Sequence changes in a minibinder against a COQ10 START domain protein

The target was a coenzyme Q-binding protein COQ10 START domain-containing protein from Pentapetalae.

Target sequence: MYGDISSGNLYNNTTIKRRFLGCGDGEEGGVLSKVYEERLVLGYSPEQLFDVVAAVDLYHGFVPWCQRSEIQKQYPDGSFDAELEIGFKFLVESYISHVELNRPKFLKTTASESNLFDHLINIWEFNPGPVPGSCDLYFFVDFKFQSPLYRQVASVFFKEVVSRLVGSFSERCRLIYGPGVPVIEKSYGEKA

Starting binder sequence: MSEETYQEWKKEAEELFKNATPEQQKRADELMKRLEKILKEAGYSEEEIKGAVVFWKLFWFSLQ

Predicted starting complex, target first:
Amino acid sequence: MYGDISSGNLYNNTTIKRRFLGCGDGEEGGVLSKVYEERLVLGYSPEQLFDVVAAVDLYHGFVPWCQRSEIQKQYPDGSFDAELEIGFKFLVESYISHVELNRPKFLKTTASESNLFDHLINIWEFNPGPVPGSCDLYFFVDFKFQSPLYRQVASVFFKEVVSRLVGSFSERCRLIYGPGVPVIEKSYGEKA
Amino acid sequence: MSEETYQEWKKEAEELFKNATPEQQKRADELMKRLEKILKEAGYSEEEIKGAVVFWKLFWFSLQ
């Protein structure tokens, strides 16, 4: 992975894919699901980044929309369920996230058939970066809201929300670990 | 949304916009225009759209 820093600016380097559940070539007028994937280099080790992402019960302290985050159930294989409440002003929604993990390599979260999400799949993969102490982060999300209104609104704000979300984890790393090792960082909140 | 809440949130959104960078102002205008178009095509009333634009503009600024 050394020298493979193809994307350093979240606004300019995001890949947004539309998923169609039927046959044919055309786009339908509505959004069936949203897919976002991105590869980033961050100045924190895979272990450091993993530990921040895996601390789901701490999200309410730094994720801007997260008002409550509680681990509800733990399983023998190390996976767990967490309840997340996200909200802004009067609009508040909650869901159960199932978290699968293998420290420090990956974390995968899923939610399905909740009041908020038809489905949500989020994958974080952490690999050693090009510089000692850095991480090559792969981020993937595939989601669809139950609400037709939320699906329409998501098409407007999707990139902004993902950018802020990933940025909140980077900010958390800086608070806990300090400035990190030097890398090329034009990611997260910058638009070209 | 009550008229009182709408006016309060509209004032808050205008203040955030005023204090935003020119780049943020341009982006907010672009995003709200897209939101209005989507909602109008989905059949929402002018009053519903006005309220939604104010709410989602405040949301967008909260991400900045």

All structures and shifts in binding described here are a computational model's predictions, and none was measured.

The first mutant was R27L, in the binder's second helix, where the arginine formed a salt bridge with target E160. It was predicted to bind about as tightly as the starting sequence, which remained the parent. The leucine only grazed E160, so the charge pair appeared dispensable here, at least with a fairly bulky side chain in its place.

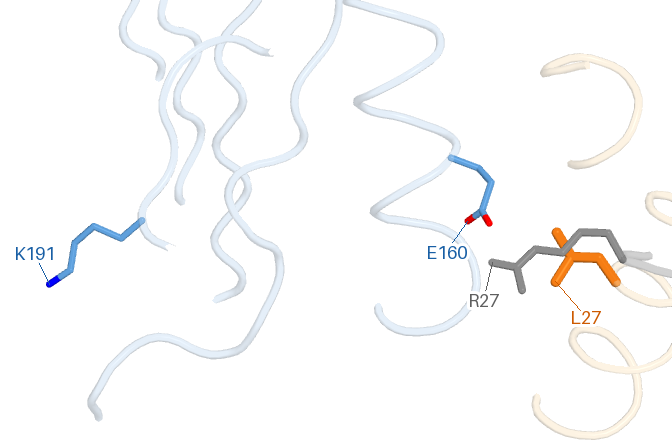
R27L near target E160 and K191, with the old side chain in gray, the new one in orange and target residues in blue. Here and below, any dashes link polar atoms that lie close in one sampled model; only those that persist from model to model count as bonds in the text.

E23P altered a binder glutamate in the same helix that had no lasting contact with the target. The mutant scored level with the parent sequence and was set aside. The proline also stayed clear of the target, although binder L31 gained contact with target F157. Proline often disrupts helices, but this position near the helix's start probably accommodated it.

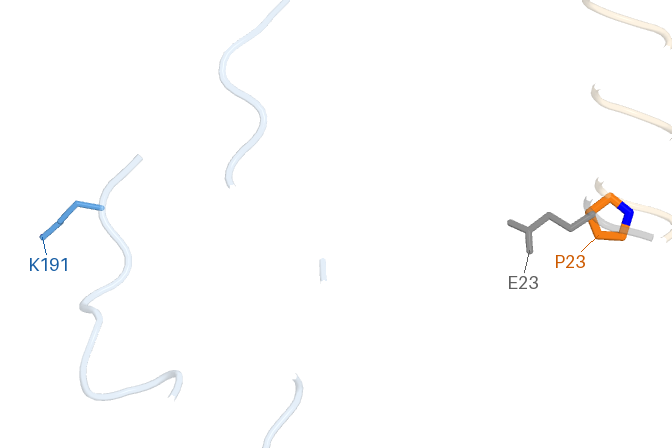
E23P, shown with target K191.

In the binder's first helix, W9Y replaced a tryptophan that rested against target loop residues K89 and F90. This mutant was predicted to bind more tightly and became the parent sequence. The tyrosine kept the same partners. Elsewhere, binder L31 reached target F157, binder Y44 formed a hydrogen bond to the backbone of target L149, and binder L58 lost contact with target K89. A smaller aromatic ring may have let the helices settle more comfortably on the target.

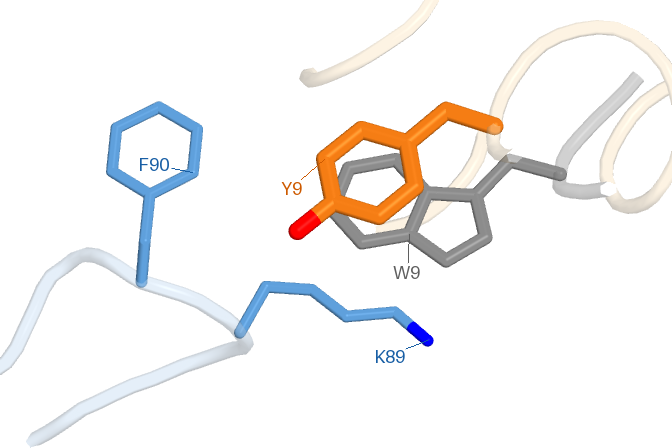
W9Y beside target K89 and F90.

Next came W60Y in the third helix, where the binder's tryptophan touched target F157 and E160. The change was expected to help, and it was carried forward alongside W9Y. The tyrosine stayed against E160 but left F157, which binder F59 now reached, while binder W56 lost a contact with target Y150. Tyrosine's smaller size and polar tip plausibly suited the border between a hydrophobic patch and a charged residue.

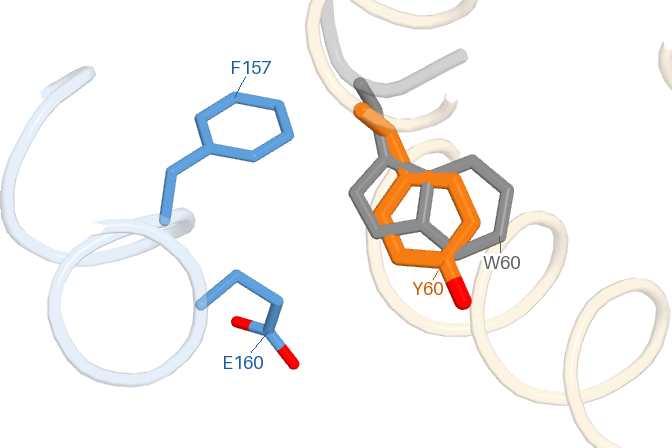
W60Y with target F157 and E160.

W56Y changed another third-helix tryptophan, which lay against the hydrophobic target residues L91, V153 and F157. Predicted binding was essentially unchanged, so the parent sequence was kept. The tyrosine held V153 and F157 but no longer reached L91. It apparently covered enough of the patch to stand in for the larger ring.

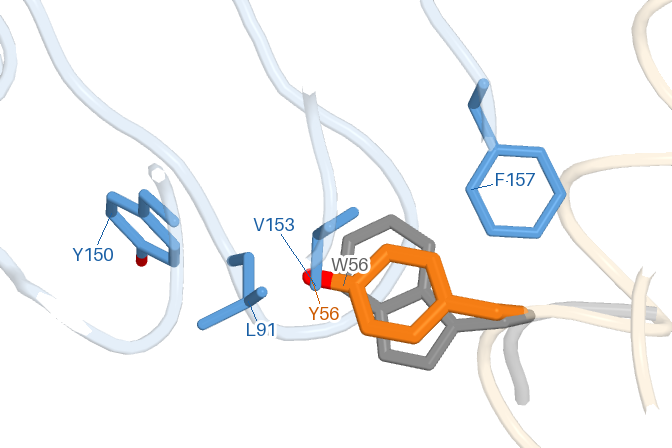
W56Y among target L91, Y150, V153 and F157.

R34D reversed the charge of a second-helix binder residue that leaned on target V156. The mutant scored about the same as the parent sequence and was not adopted. The aspartate still touched V156, and the contact between binder F59 and target F157 dropped out. Since valine offers no charge to pair with, the sign of the charge at this position probably mattered little.

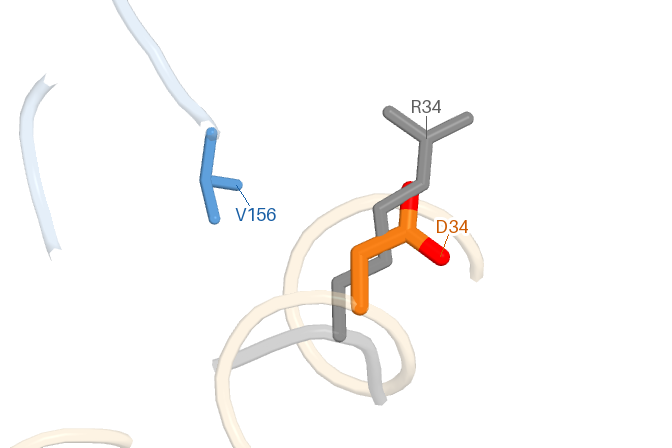
R34D next to target V156.

F59R put an arginine into the binder's third helix, in place of a phenylalanine nestled among target F88, F157 and V161. It was predicted to bind far more weakly and was dropped. The model could not place this binder reliably, so its contacts could not be read. A likely cause was the cost of burying a charge among nonpolar side chains.

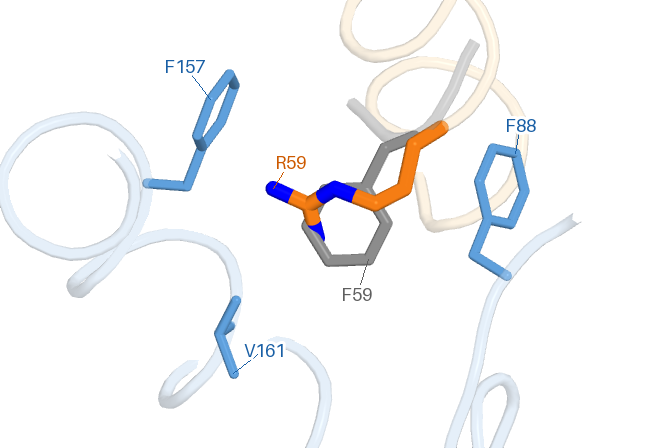
F59R laid onto the parent's pose, with target F88, F157 and V161.

At the same position, F59Y added a hydroxyl to the ring that touched target F88, F157 and V161. This mutant scored far below the parent sequence, which stayed in place. The tyrosine contacted target W65, F88 and V161, but not F157. That loss alone was an unlikely explanation, because R34D had shed the same contact without a predicted penalty. More probably, the pocket had little room for a hydroxyl or no partner for it.

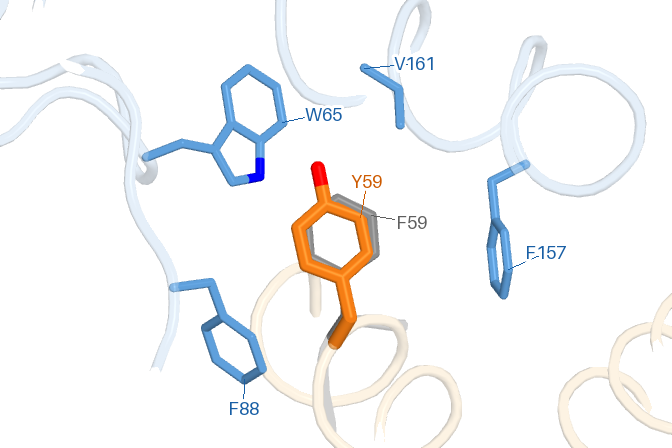
F59Y among target W65, F88, F157 and V161.

L31K introduced a positive charge in the binder's second helix, where the leucine lay across target V156, F157 and E160. It was expected neither to help nor to hurt, and the leucine was retained. The lysine gave up F157 but kept V156, hydrogen-bonded to that residue's backbone and formed a salt bridge with E160. Binder Y60 also picked up F157. The new polar contacts may have roughly repaid the lost hydrophobic packing.

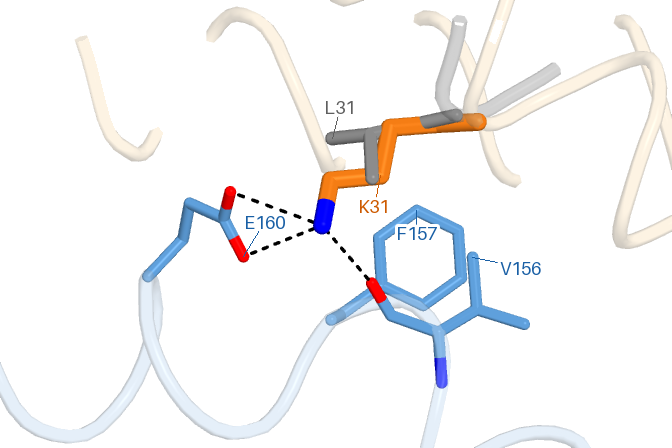
L31K with target V156, F157 and E160.

With F59L, an aliphatic side chain replaced the binder's ring between target F88, F157 and V161. The mutant was predicted to bind more weakly and was discarded, though the drop was smaller than with arginine or tyrosine. The leucine touched target W65 and F88 but missed F157 and V161. Binder L39 gained target L149, binder S62 hydrogen-bonded to target W65, and binder W56 traded target L91 for Y150. Leucine presumably matched the pocket's nonpolar character without filling it.

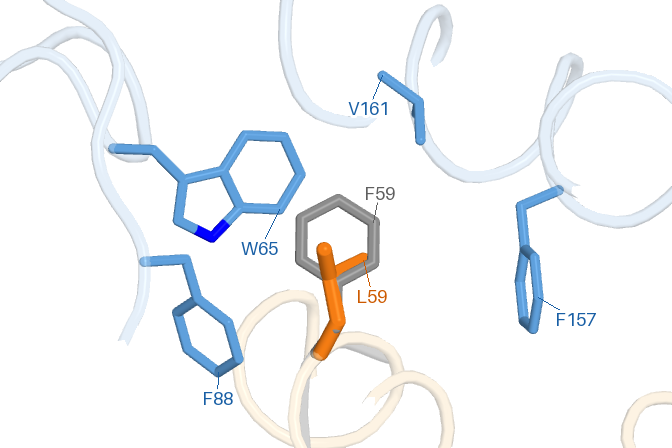
F59L among target W65, F88, F157 and V161.

R27A cut the binder arginine that paired with target E160 down to a methyl side chain. The change was expected to hurt and was not kept. The alanine made no persistent target contact. Binder R34 gained a hydrogen bond to the backbone of target S155, and binder F59 lost target F157. Leucine had been tolerated here, so side-chain bulk might have mattered as well as charge, although that mutant came from an earlier parent.

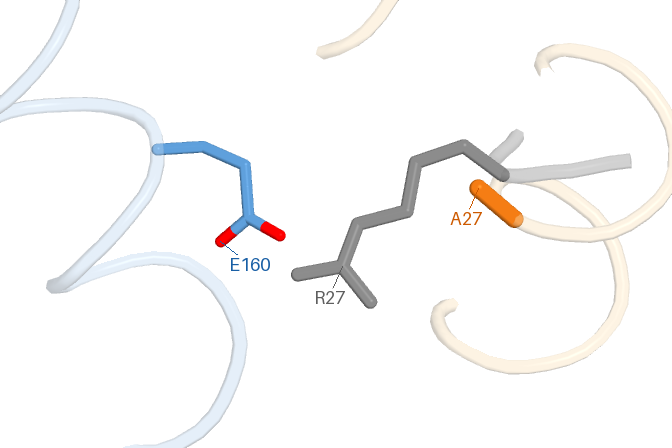
R27A, shown with target E160.

W56F placed a plain phenyl ring where the binder's tryptophan met target L91, V153 and F157. It scored far below the parent sequence and was rejected. The phenylalanine kept V153 and F157 and lost L91, while binder S62 gained a hydrogen bond to target W65 and binder L31 left target E160. Tyrosine had the same partners at no predicted cost, so the position's own contacts did not explain the gap. The extra reach or polar group of tryptophan and tyrosine may have mattered.

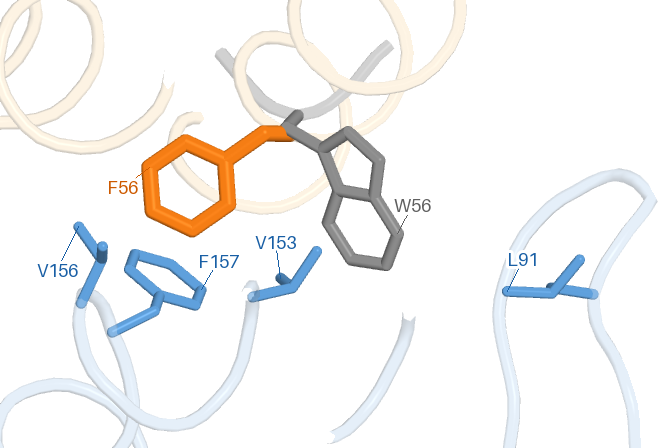
W56F with target L91, V153, V156 and F157.

Y44M lay in the loop between the binder's second and third helices, where the tyrosine rested on target L149. Tighter binding was predicted, and this mutant became the parent sequence, now carrying W9Y, W60Y and Y44M. The methionine had no consistent contact with the target, so the contacts did not account for the gain. A slimmer, more flexible side chain may have eased the fit of the loop.

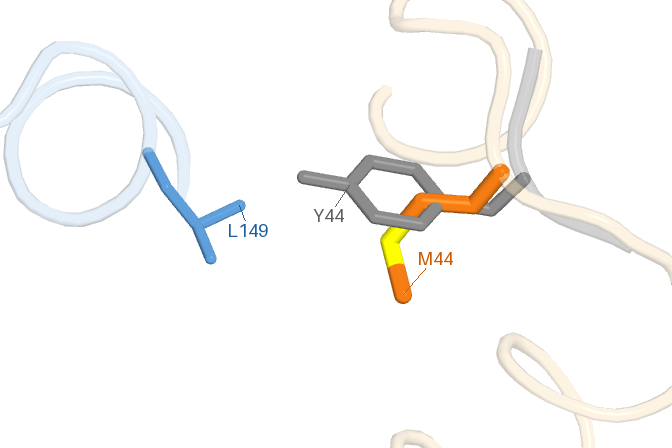
Y44M near target L149.

On this parent, W56L removed the aromatic side chain that spanned target L91, V153 and F157. The mutant was predicted to bind much more weakly, and the tryptophan stayed. The leucine reached only V153 and F157. Binder M1, L35 and Y60 gained target F90, V156 and F157, respectively, while binder L31 lost target F157 and E160. Like phenylalanine, leucine is shorter than tryptophan or tyrosine and lacks a polar group, and either feature could have contributed.

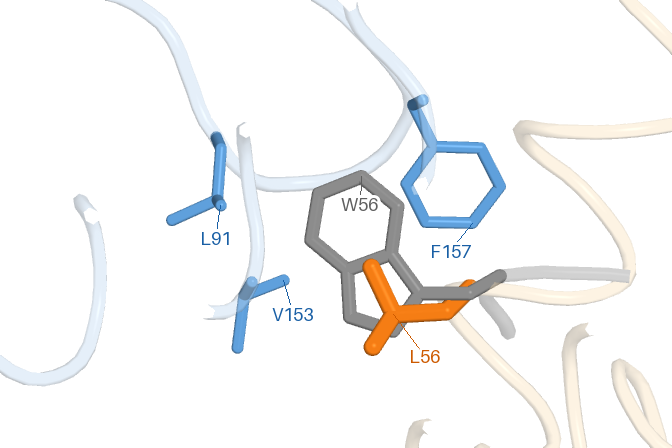
W56L with target L91, V153 and F157.

F59N substituted a small amide for the binder phenylalanine, which in this parent sat among target W65, F88, F157 and V161. It was expected to hurt badly and was not carried forward. No dependable bound arrangement emerged. Asparagine would probably both underfill the pocket and bring polar atoms into it, combining the drawbacks inferred for the other substitutions here.

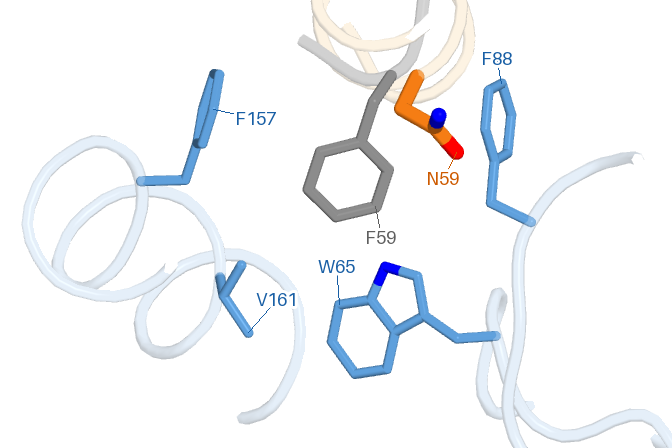
F59N laid onto the parent's pose, with target W65, F88, F157 and V161.

R27S exchanged the binder arginine bridging to target E160 for a short polar residue. This mutant scored far below the parent sequence and was dropped. The serine made no lasting target contact, and binder L31, one helical turn away, lost target F157 and E160. Together with the alanine and leucine results, this suggested that a long or bulky side chain helped support this edge of the interface. Serine's weak preference for helices may have added to the cost.

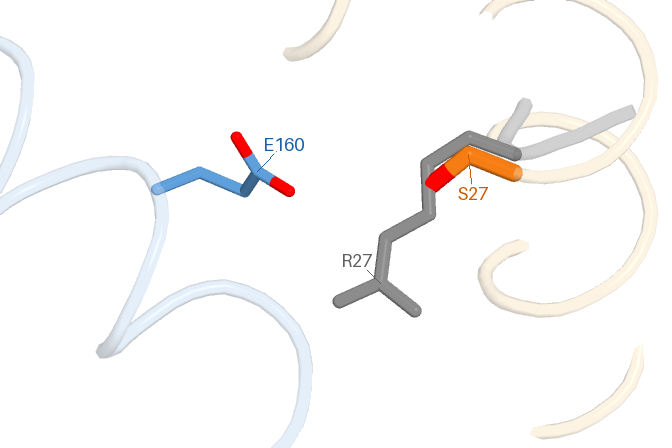
R27S, shown with target E160.

The best design overall combined W9Y, Y44M and W60Y. It was predicted to bind far more tightly than the starting sequence, and its interface was modelled with confidence.

Final binder sequence: MSEETYQEYKKEAEELFKNATPEQQKRADELMKRLEKILKEAGMSEEEIKGAVVFWKLFYFSLQ

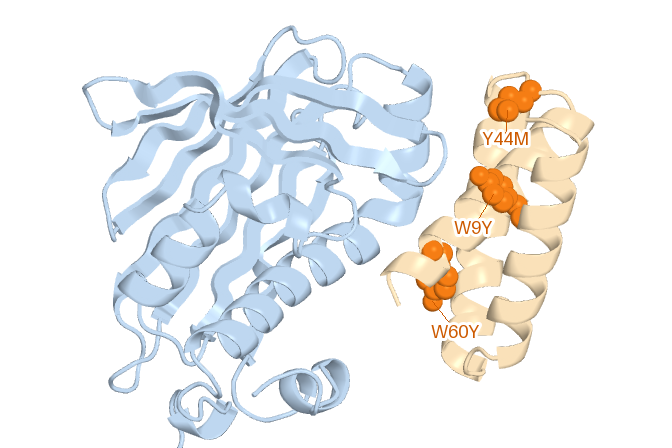
The final complex, with the target in pale blue, the binder in pale orange and the side chains that differ from the start as orange spheres.

The predictions favored a binder that laid its third helix across the target's hydrophobic surface of W65, F88, L91, V153, F157 and V161. Binder position 59 needed a large, wholly nonpolar ring, with phenylalanine scoring above every replacement tried. Position 56 favored tryptophan or tyrosine over phenylalanine or leucine. Binder F55, L58, S62 and L63 completed this face, and M32, L35 and I38 added contacts from the second helix, but none of these was varied.

Around that core, the predictions preferred tyrosine to tryptophan at binder position 9, against target K89 and F90, and at position 60, against target E160. Binder E12 paired with target K89 but went untested. Methionine scored above tyrosine at position 44 for unclear reasons. Position 27 favored arginine facing target E160, with leucine tolerated in the starting sequence, while positions 23, 31 and 34 each accepted the substitution tried. The changes to avoid, by these predictions, were polar, charged or smaller residues at 59, shorter and purely nonpolar ones at 56, and small ones at 27.